# Side-chain swaps in a nanobody against a DUF904 domain-containing protein

The surface that the nanobody covers lies mainly on two helical stretches of a DUF904 domain-containing protein from Pseudomonadota. It is acidic, with nonpolar side chains set among the carboxylates.

Target sequence: MVDMTETMVERRISELELRYSAVNEQIARFRAELAAQGDLKQGSVEMADQLRAKIEKLKSQNKRTAAALDSLAEGDAA

Starting nanobody (VHH): DVQLQASGGGSVQAGGSLRLSCVASQNISSFRSMGWYRQVPGSQRERVALILRRFTRYAGSVEGRFTISRDNAKNSIYLQMNNLKPEDSAVYYCRANAPDVYWGQGTQVTVSS

This is the structural model for those sequences.
Amino acid sequence: MVDMTETMVERRISELELRYSAVNEQIARFRAELAAQGDLKQGSVEMADQLRAKIEKLKSQNKRTAAALDSLAEGDAA
Amino acid sequence: DVQLQASGGGSVQAGGSLRLSCVASQNISSFRSMGWYRQVPGSQRERVALILRRFTRYAGSVEGRFTISRDNAKNSIYLQMNNLKPEDSAVYYCRANAPDVYWGQGTQVTVSS
């Protein structure tokens, strides 16, 4: 049986899953850039700090998305 | 109605591994989520692992040691438990949200030091 409330929950889960995955791809990209900074010159240290800050912001964003997914995935027993 | 059959429990020494299986009586590809929970006598069930289509989550105490997986062709989920510790000893339950909540029968895991 499908109703409007159930369909909305399933759509929201799909949206959040895609958002979570997309942000993880961004984090992976920035981590690769950060790894390329290695033991580099002084200007590279500034870039590494900026990359770390971007990664932390994205991780915080994904923590909230995961919490929303946890809540929806637990669901209400009918 | 969905029936869930959990299996794979047993006794193992600390540091060992076990693989739990949970087979559903229906196609699981449309389920909202499935997961593994565990319970020791006198405590509430605690979530160990959760799996959706793309998203997995683990309790902090098992992160890096346990892996949940899904095989839609076999209507099954699995829990690979590595580097087992005595505190992992519990009855493990499979849960599905589809969109009603269903629980399987427990399977006992006992880890000896």

Numbering runs sequentially along each chain and follows no antibody scheme. On the target, one stretch extends from Glu6 to Ser21 and the other from Ala66 to Glu74. The binder meets them with all three complementarity-determining regions (CDRs) and with its framework residues Tyr37 and Arg47.

However plausible they appear, the structures and binding effects described here are computed, not measured. Each variant is made from, and compared with, the working design, meaning the best design up to that point.

## 1. R95L

Binding with R95L is predicted to worsen sharply. The binder's Arg95, in CDR3, lies against target Glu74, forming a salt bridge with its carboxylate and a hydrogen bond to its backbone. Leucine can supply neither bond, which probably accounts for the loss, although the variant cannot be placed reliably on the target. The starting sequence remains the working design.

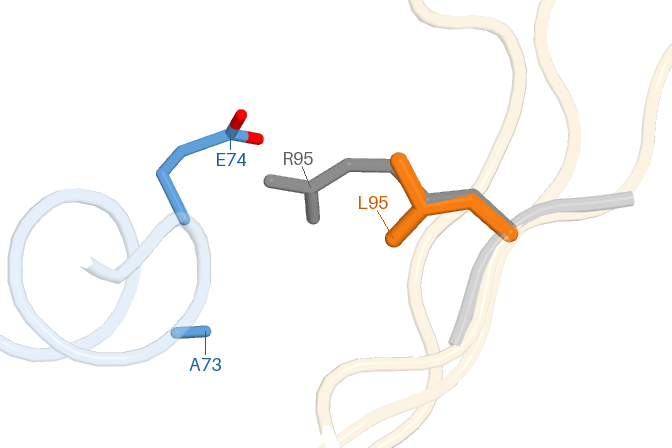
R95L near target Ala73 and Glu74, overlaid on the earlier pose, with the old side chain gray, the new one orange and target residues blue. Each close-up shows one of several predicted models, with close polar atoms joined by dashes; the text follows the consensus of the predictions, so the two can differ.

## 2. L52F + R57K + P99I

If L52F + R57K + P99I is introduced, binding is expected to weaken. In the binder's CDR2, Leu52 rests on target Ala73 and Arg57 pairs with target Asp70, while Pro99 in CDR3 touches target Glu6. Lysine keeps the charge of arginine but has less reach, and isoleucine relaxes the backbone constraint of proline. The new pose is uncertain and no single swap can be blamed. None is kept.

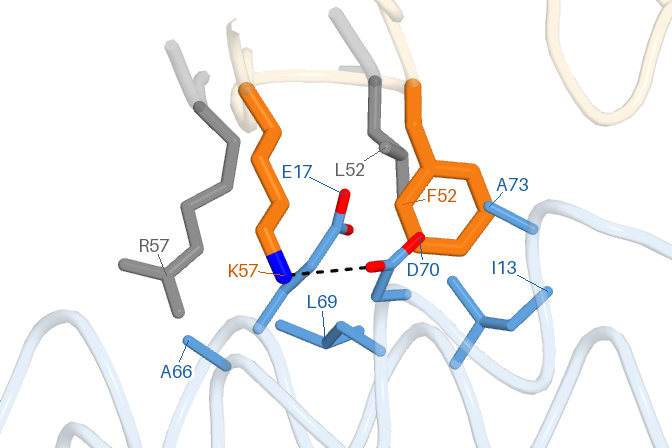
L52F and R57K, with target Ile13, Leu69, Asp70 and Ala73.

## 3. R32F + F55W + D100N

For R32F + F55W + D100N, the prediction is reduced binding. The binder's Arg32, in CDR1, lies along target Val9 and Ile13, and its Phe55, in CDR2, sits among target Glu17, Tyr20, Ala66 and Leu69. Asp100 in CDR3 has no lasting contact. Removing a positive charge near an acidic helix could be costly, as could enlarging the ring at 55, but no dependable pose emerges to distinguish them. The set is dropped.

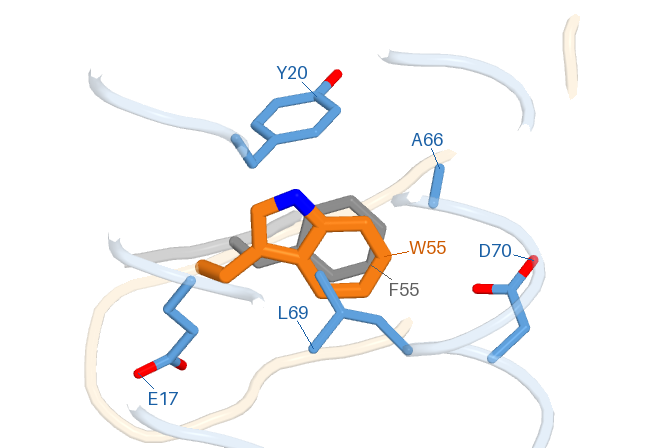
F55W, with target Glu17, Tyr20, Ala66 and Leu69.

## 4. S33R

Binding with S33R is computed to worsen. The binder's Ser33, in CDR1, sits against target Ala73 and hydrogen-bonds to its backbone. Arginine suits the target's overall charge, but may be too long for a position so close to the main chain. Its own contacts are unresolved, and serine stays.

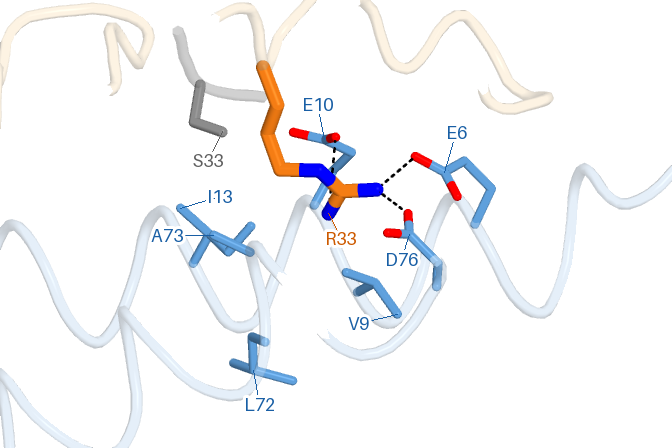
S33R, with target Glu10, Ile13, Leu72 and Ala73.

## 5. S33D + R53S + N97D

Introducing S33D + R53S + N97D is expected to weaken binding greatly. The binder's Ser33 hydrogen-bonds to the backbone of target Ala73, and its Asn97, in CDR3, to that of Ala73 and Glu74. Arg53 in CDR2 bonds through its own backbone to target Glu17. Together the swaps add negative charge and remove positive charge opposite an acidic surface. Repulsion is a reasonable inference, though the variant has no trustworthy pose. It is set aside.

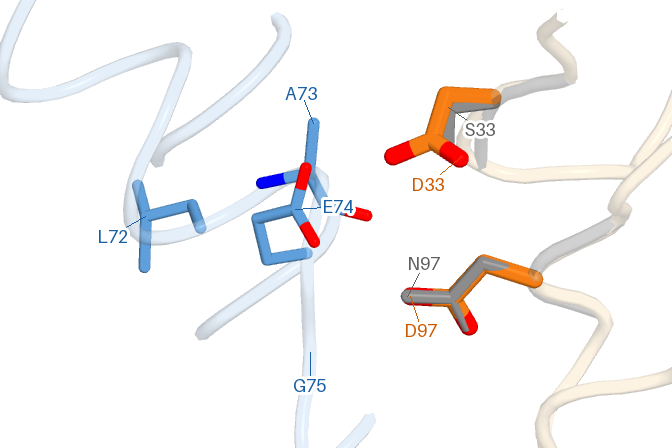
N97D and S33D near target Leu72, Ala73 and Glu74, overlaid on the earlier pose.

## 6. L52F

With L52F alone, the prediction is enhanced binding. Where the binder's leucine reaches only target Ala73, phenylalanine also covers Leu69 and Asp70, so the broader ring seems to fill this part of the interface more completely.

The surrounding contacts adjust. Binder Arg32 gains a salt bridge with target Glu10 and a hydrogen bond to the backbone of Glu6, and binder Leu50 moves from Ala73 to Asp70. Binder Arg53 and Arg54 lose their backbone hydrogen bonds to target Glu17. This variant becomes the working design, and it suggests that the setback in variant 2 involves R57K, P99I or the combination of swaps.

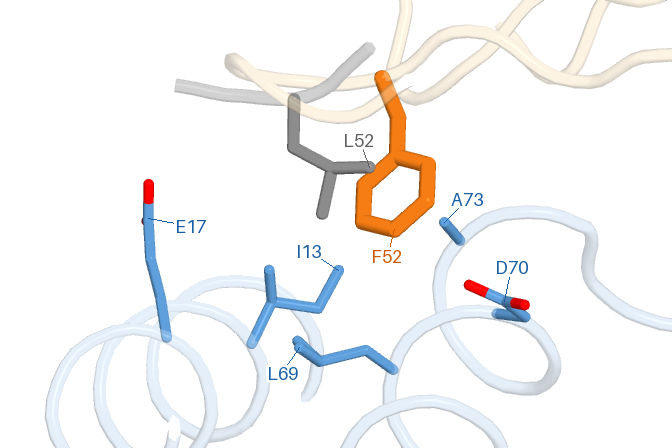
L52F, with target Leu69, Asp70 and Ala73.

## 7. R54L

Binding with R54L is predicted to fall steeply. In the working design, the binder's Arg54, in CDR2, forms a salt bridge with target Glu17. Leucine only grazes that glutamate and offers it no countercharge. The neighboring Arg53 comes to rest against Glu17, but this apparently does not replace the lost ion pair. Arg54 is retained.

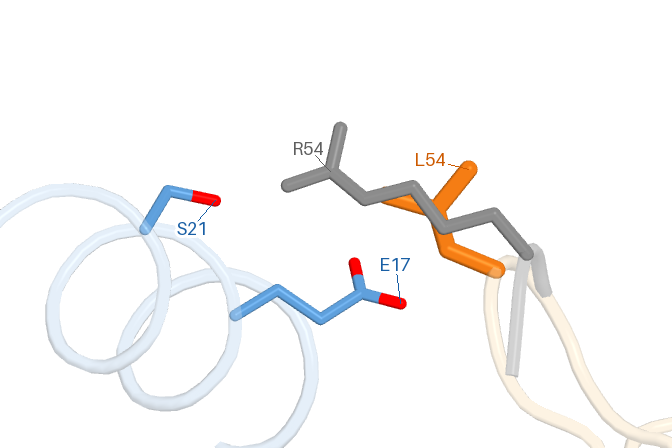
R54L, with target Glu17 and Ser21.

## 8. R53Q + F55V + P99R

If R53Q + F55V + P99R is introduced, binding is expected to improve. The binder's Arg53 has salt bridges with target Glu10 and Glu17, hydrogen bonds to Ser14 and the Glu10 backbone, and contact with Ile13. Gln53 gives these up and bonds to Glu17 through its own backbone. Binder Val55 keeps the contacts of phenylalanine with target Glu17 and Tyr20, loses Leu69, and adds a backbone hydrogen bond to Glu17. In CDR3, Arg99 touches target Glu6 as proline does and also forms a salt bridge with Glu10.

Elsewhere, binder Phe52 reaches target Ile13, Leu50 regains Ala73 and Arg32 settles against Glu10, while Arg32 and Ser33 leave Ala73. One reading is that CDR3 takes over the pairing with Glu10 as a slimmer CDR2 presents its backbone to Glu17. The swaps cannot be credited separately, and all three enter the working design.

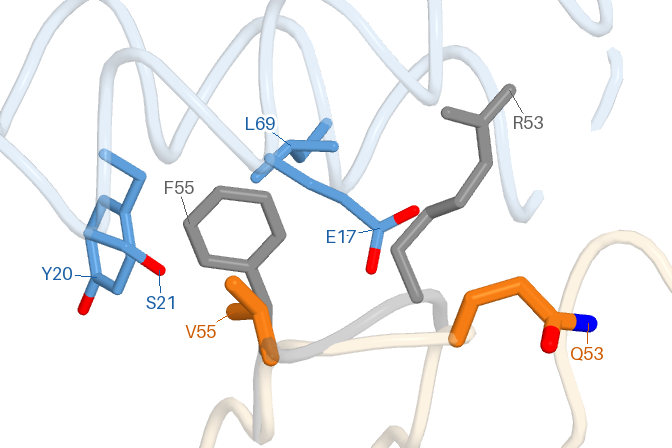
F55V and R53Q near target Glu17, Tyr20 and Leu69, with the old binder overlaid on the new pose.

## 9. R57N

For R57N, the prediction is much reduced binding. The binder's Arg57 lies across target Tyr20 and Ala66 and makes a salt bridge with Asp70, thus touching both helical stretches. Asparagine is short and neutral, and presumably cannot do the same, although its placement is uncertain. The swap is not adopted.

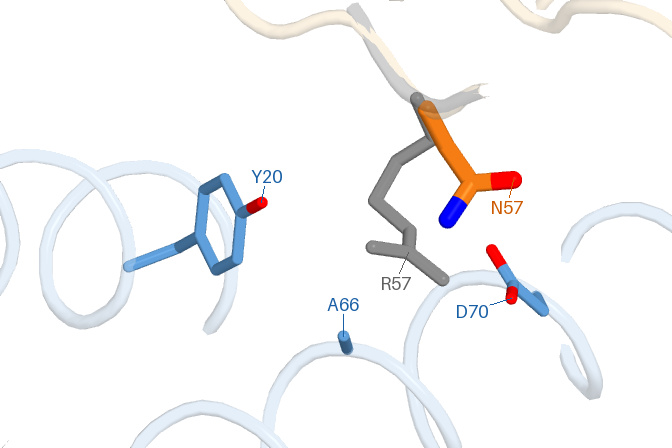
R57N near target Tyr20, Ala66 and Asp70, overlaid on the earlier pose.

## 10. R32N + V55H + R99Y

Binding with R32N + V55H + R99Y is computed to worsen substantially. The binder's Arg32 now pairs with target Glu6 and Glu10, and its Arg99 with Glu10. The swaps remove both charges and put a polar ring where binder Val55 meets target Glu17 and Tyr20. Leaving the glutamates unpartnered is a likely cost, but the combined changes and an unresolved pose prevent firm attribution. The working design is unchanged.

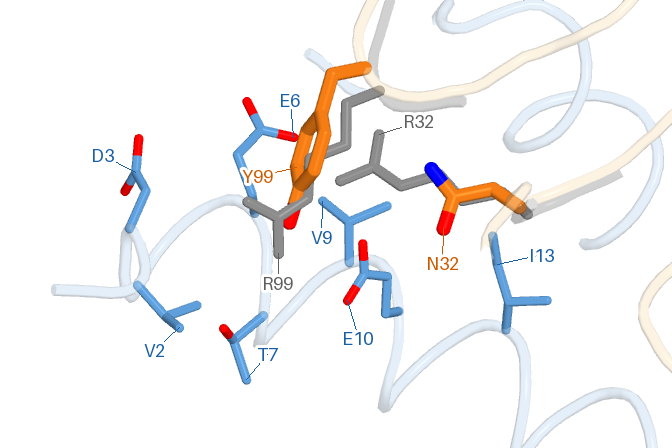
R32N and R99Y near target Glu6, Val9, Glu10 and Ile13, overlaid on the earlier pose.

## 11. F52V + V55Y + R95K

Introducing F52V + V55Y + R95K is expected to weaken binding severely. The binder's Phe52 now spans target Ile13, Glu17, Leu69 and Ala73, an area that valine is probably too small to cover. Tyrosine adds bulk at 55, and lysine may not reproduce the way binder Arg95 holds both the carboxylate of target Glu74 and the adjacent backbone. Any of these could contribute, and no reliable pose is obtained. All are discarded.

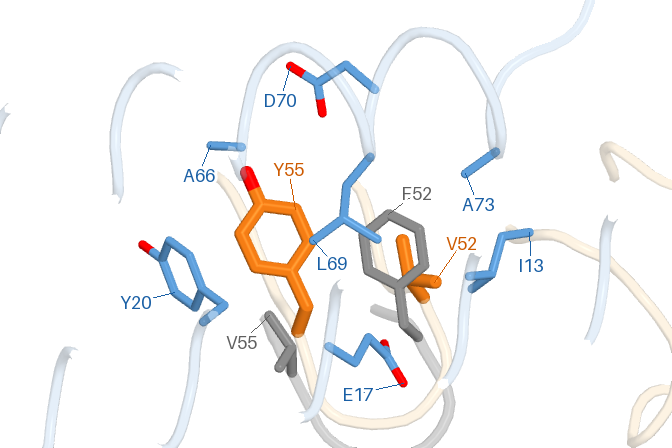
V55Y and F52V, with target Ile13, Glu17, Tyr20, Leu69 and Ala73.

## 12. R54Q

With R54Q, the prediction is a large reduction in binding. The binder's Arg54 engages target Glu17 through a salt bridge and a backbone hydrogen bond, and also bonds to Ser14 and touches Leu18. The contacts of glutamine cannot be established. Since this polar replacement fares poorly, as nonpolar leucine does, the position appears to need the charge or length of arginine, which stays.

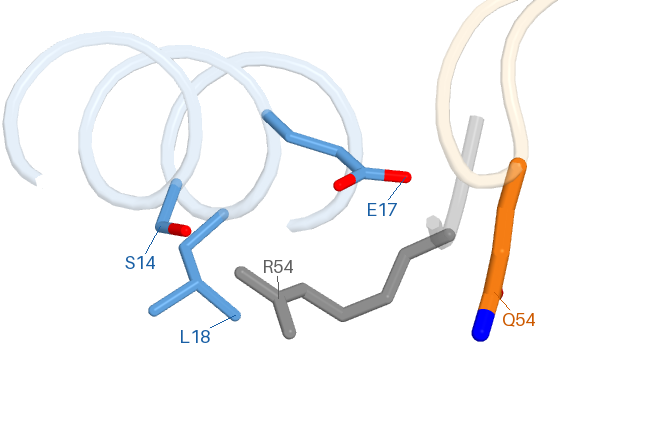
R54Q, with target Ser14, Glu17 and Leu18.

## 13. Q53H

Binding with Q53H is predicted to worsen markedly. The binder's Gln53 bonds to target Glu17 through its backbone, which histidine could in principle also do. The known contacts therefore do not explain the result, and the variant's pose is too uncertain to help. Glutamine is kept.

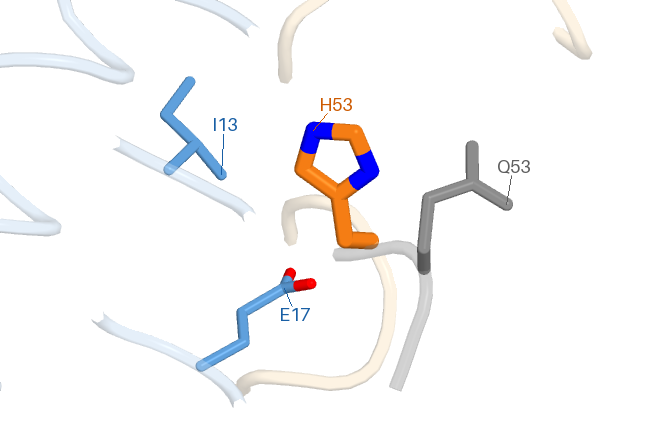
Q53H, with target Ile13 and Glu17.

## 14. R32S

If R32S is introduced, binding is expected to weaken greatly. Besides pairing with target Glu6 and Glu10, the binder's Arg32 hydrogen-bonds to the Glu6 backbone and lies along Val9 and Ile13. Serine has neither the charge nor the length, so both polar and nonpolar contacts are probably lost, though no firm pose shows this. The swap is rejected.

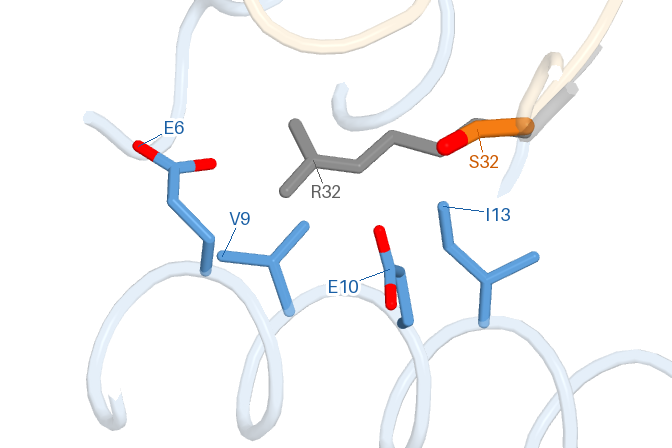
R32S near target Glu6, Val9, Glu10 and Ile13, overlaid on the earlier pose.

## 15. F52Y + V55S + R95Y

For F52Y + V55S + R95Y, the prediction is strongly reduced binding. The swaps add a hydroxyl to the binder ring between target Ile13 and Leu69, shrink the side chain facing target Tyr20, and remove the charge of Arg95 opposite target Glu74. The last change echoes R95L, but cannot be singled out in a variant that has no reliable placement. None is carried forward.

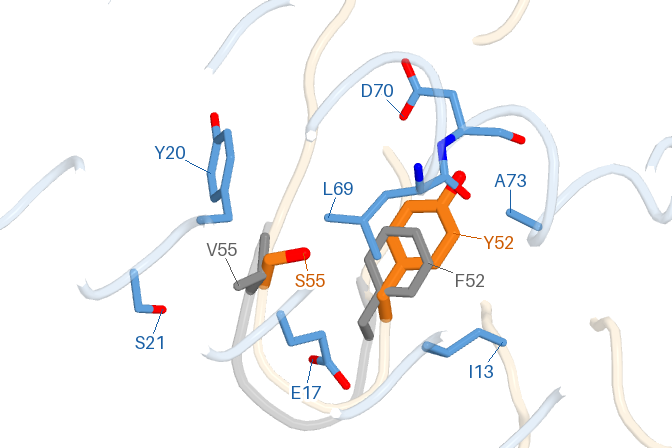
F52Y and V55S near target Ile13, Tyr20, Leu69 and Ala73, overlaid on the earlier pose.

## 16. R57D

Binding with R57D is computed to worsen sharply. The binder's Asp57 still touches target Tyr20 and Ala66, and hydrogen-bonds to Tyr20, but the salt bridge with Asp70 is gone and the pose shifts. Binder Arg95 picks up Asp70, Thr56 makes a backbone hydrogen bond to Tyr20, and Arg32 touches Ala73. In exchange, Arg32 loses its bond to the Glu6 backbone and its packing against Glu10, and framework Tyr37 loses its hydrogen bond to target Glu74.

Taken with R57N, this suggests that the pairing of Arg57 with Asp70 helps to position the whole binder. Arginine is retained.

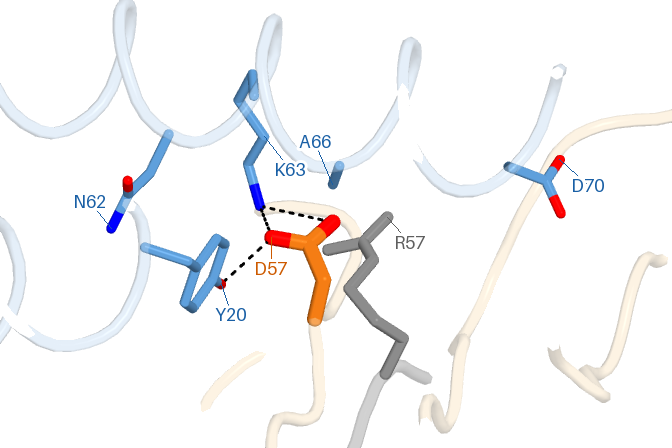
R57D, with target Tyr20, Ala66 and Asp70.

## 17. R32Y

Introducing R32Y is expected to weaken binding substantially. Tyrosine is large enough to lie against target Val9 and Ile13, but cannot form the salt bridges of binder Arg32 with Glu6 and Glu10. Its pose is undetermined. Because small and large neutral replacements both do poorly, charge is the likeliest missing property, and Arg32 remains.

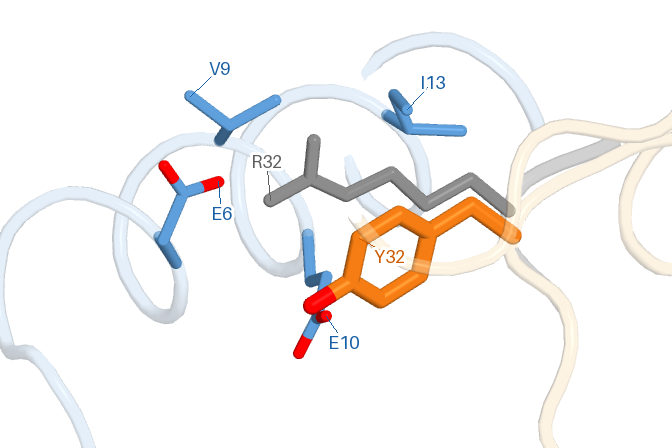
R32Y near target Glu6, Val9, Glu10 and Ile13, overlaid on the earlier pose.

## 18. N97V

With N97V, the prediction is much reduced binding. The binder's Asn97 hydrogen-bonds to the backbone of target Leu72 and Ala73, near the end of their helix, where carbonyl groups typically lack partners. Valine has no side-chain donor and merely brushes Ala73, which probably explains the loss. Binder Arg99 gains salt bridges with target Asp3 and Glu6, but Arg32 loses its salt bridge with Glu6, Arg54 its bond to Ser14, and Arg57 its contact with Tyr20. Asparagine stays.

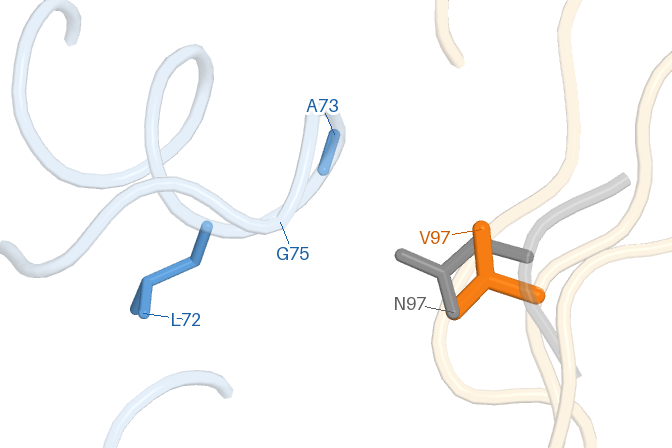
N97V, with target Leu72, Ala73 and Gly75.

## The resulting design and the requirements of the target

The best design overall is variant 8, which carries L52F + R53Q + F55V + P99R. It is predicted to bind far better than the starting nanobody, with moderate confidence in the modelled interface.

Final sequence: DVQLQASGGGSVQAGGSLRLSCVASQNISSFRSMGWYRQVPGSQRERVALIFQRVTRYAGSVEGRFTISRDNAKNSIYLQMNNLKPEDSAVYYCRANARDVYWGQGTQVTVSS

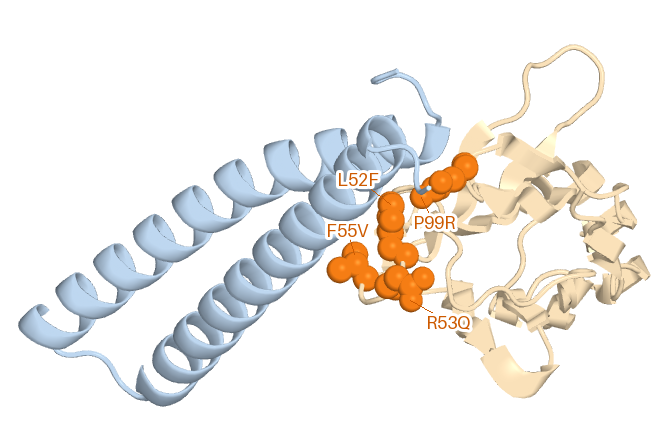
The whole final complex, with the target pale blue, the binder pale orange and the side chains that differ from the start as orange spheres.

The predictions favor a nonpolar center bordered by long, positively charged side chains. At the center, binder Phe52 spans target Ile13, Leu69 and Ala73, with Leu50 alongside. Around it, binder Arg32 pairs with target Glu6 and Glu10, Arg54 with Glu17, Arg57 with Asp70, and Arg95 with Glu74. Every single swap tested at these arginines is strongly disfavored. Framework Tyr37 and Arg47 also engage Glu74, but their importance is untested.

The predictions also favor a hydrogen-bond donor such as asparagine at binder position 97, facing the target backbone. Gln53, Val55 and Arg99 are supported as a group, with the first two presenting their backbone to target Glu17 and the last pairing with Glu10.

The changes to avoid are neutral or acidic replacements for the arginines at 32, 54, 57 and 95, valine at 97, and histidine at 53. Positive charge is not favored everywhere, since arginine at 33 is predicted to weaken binding. It appears to help where the side chain has both room and a target carboxylate within reach.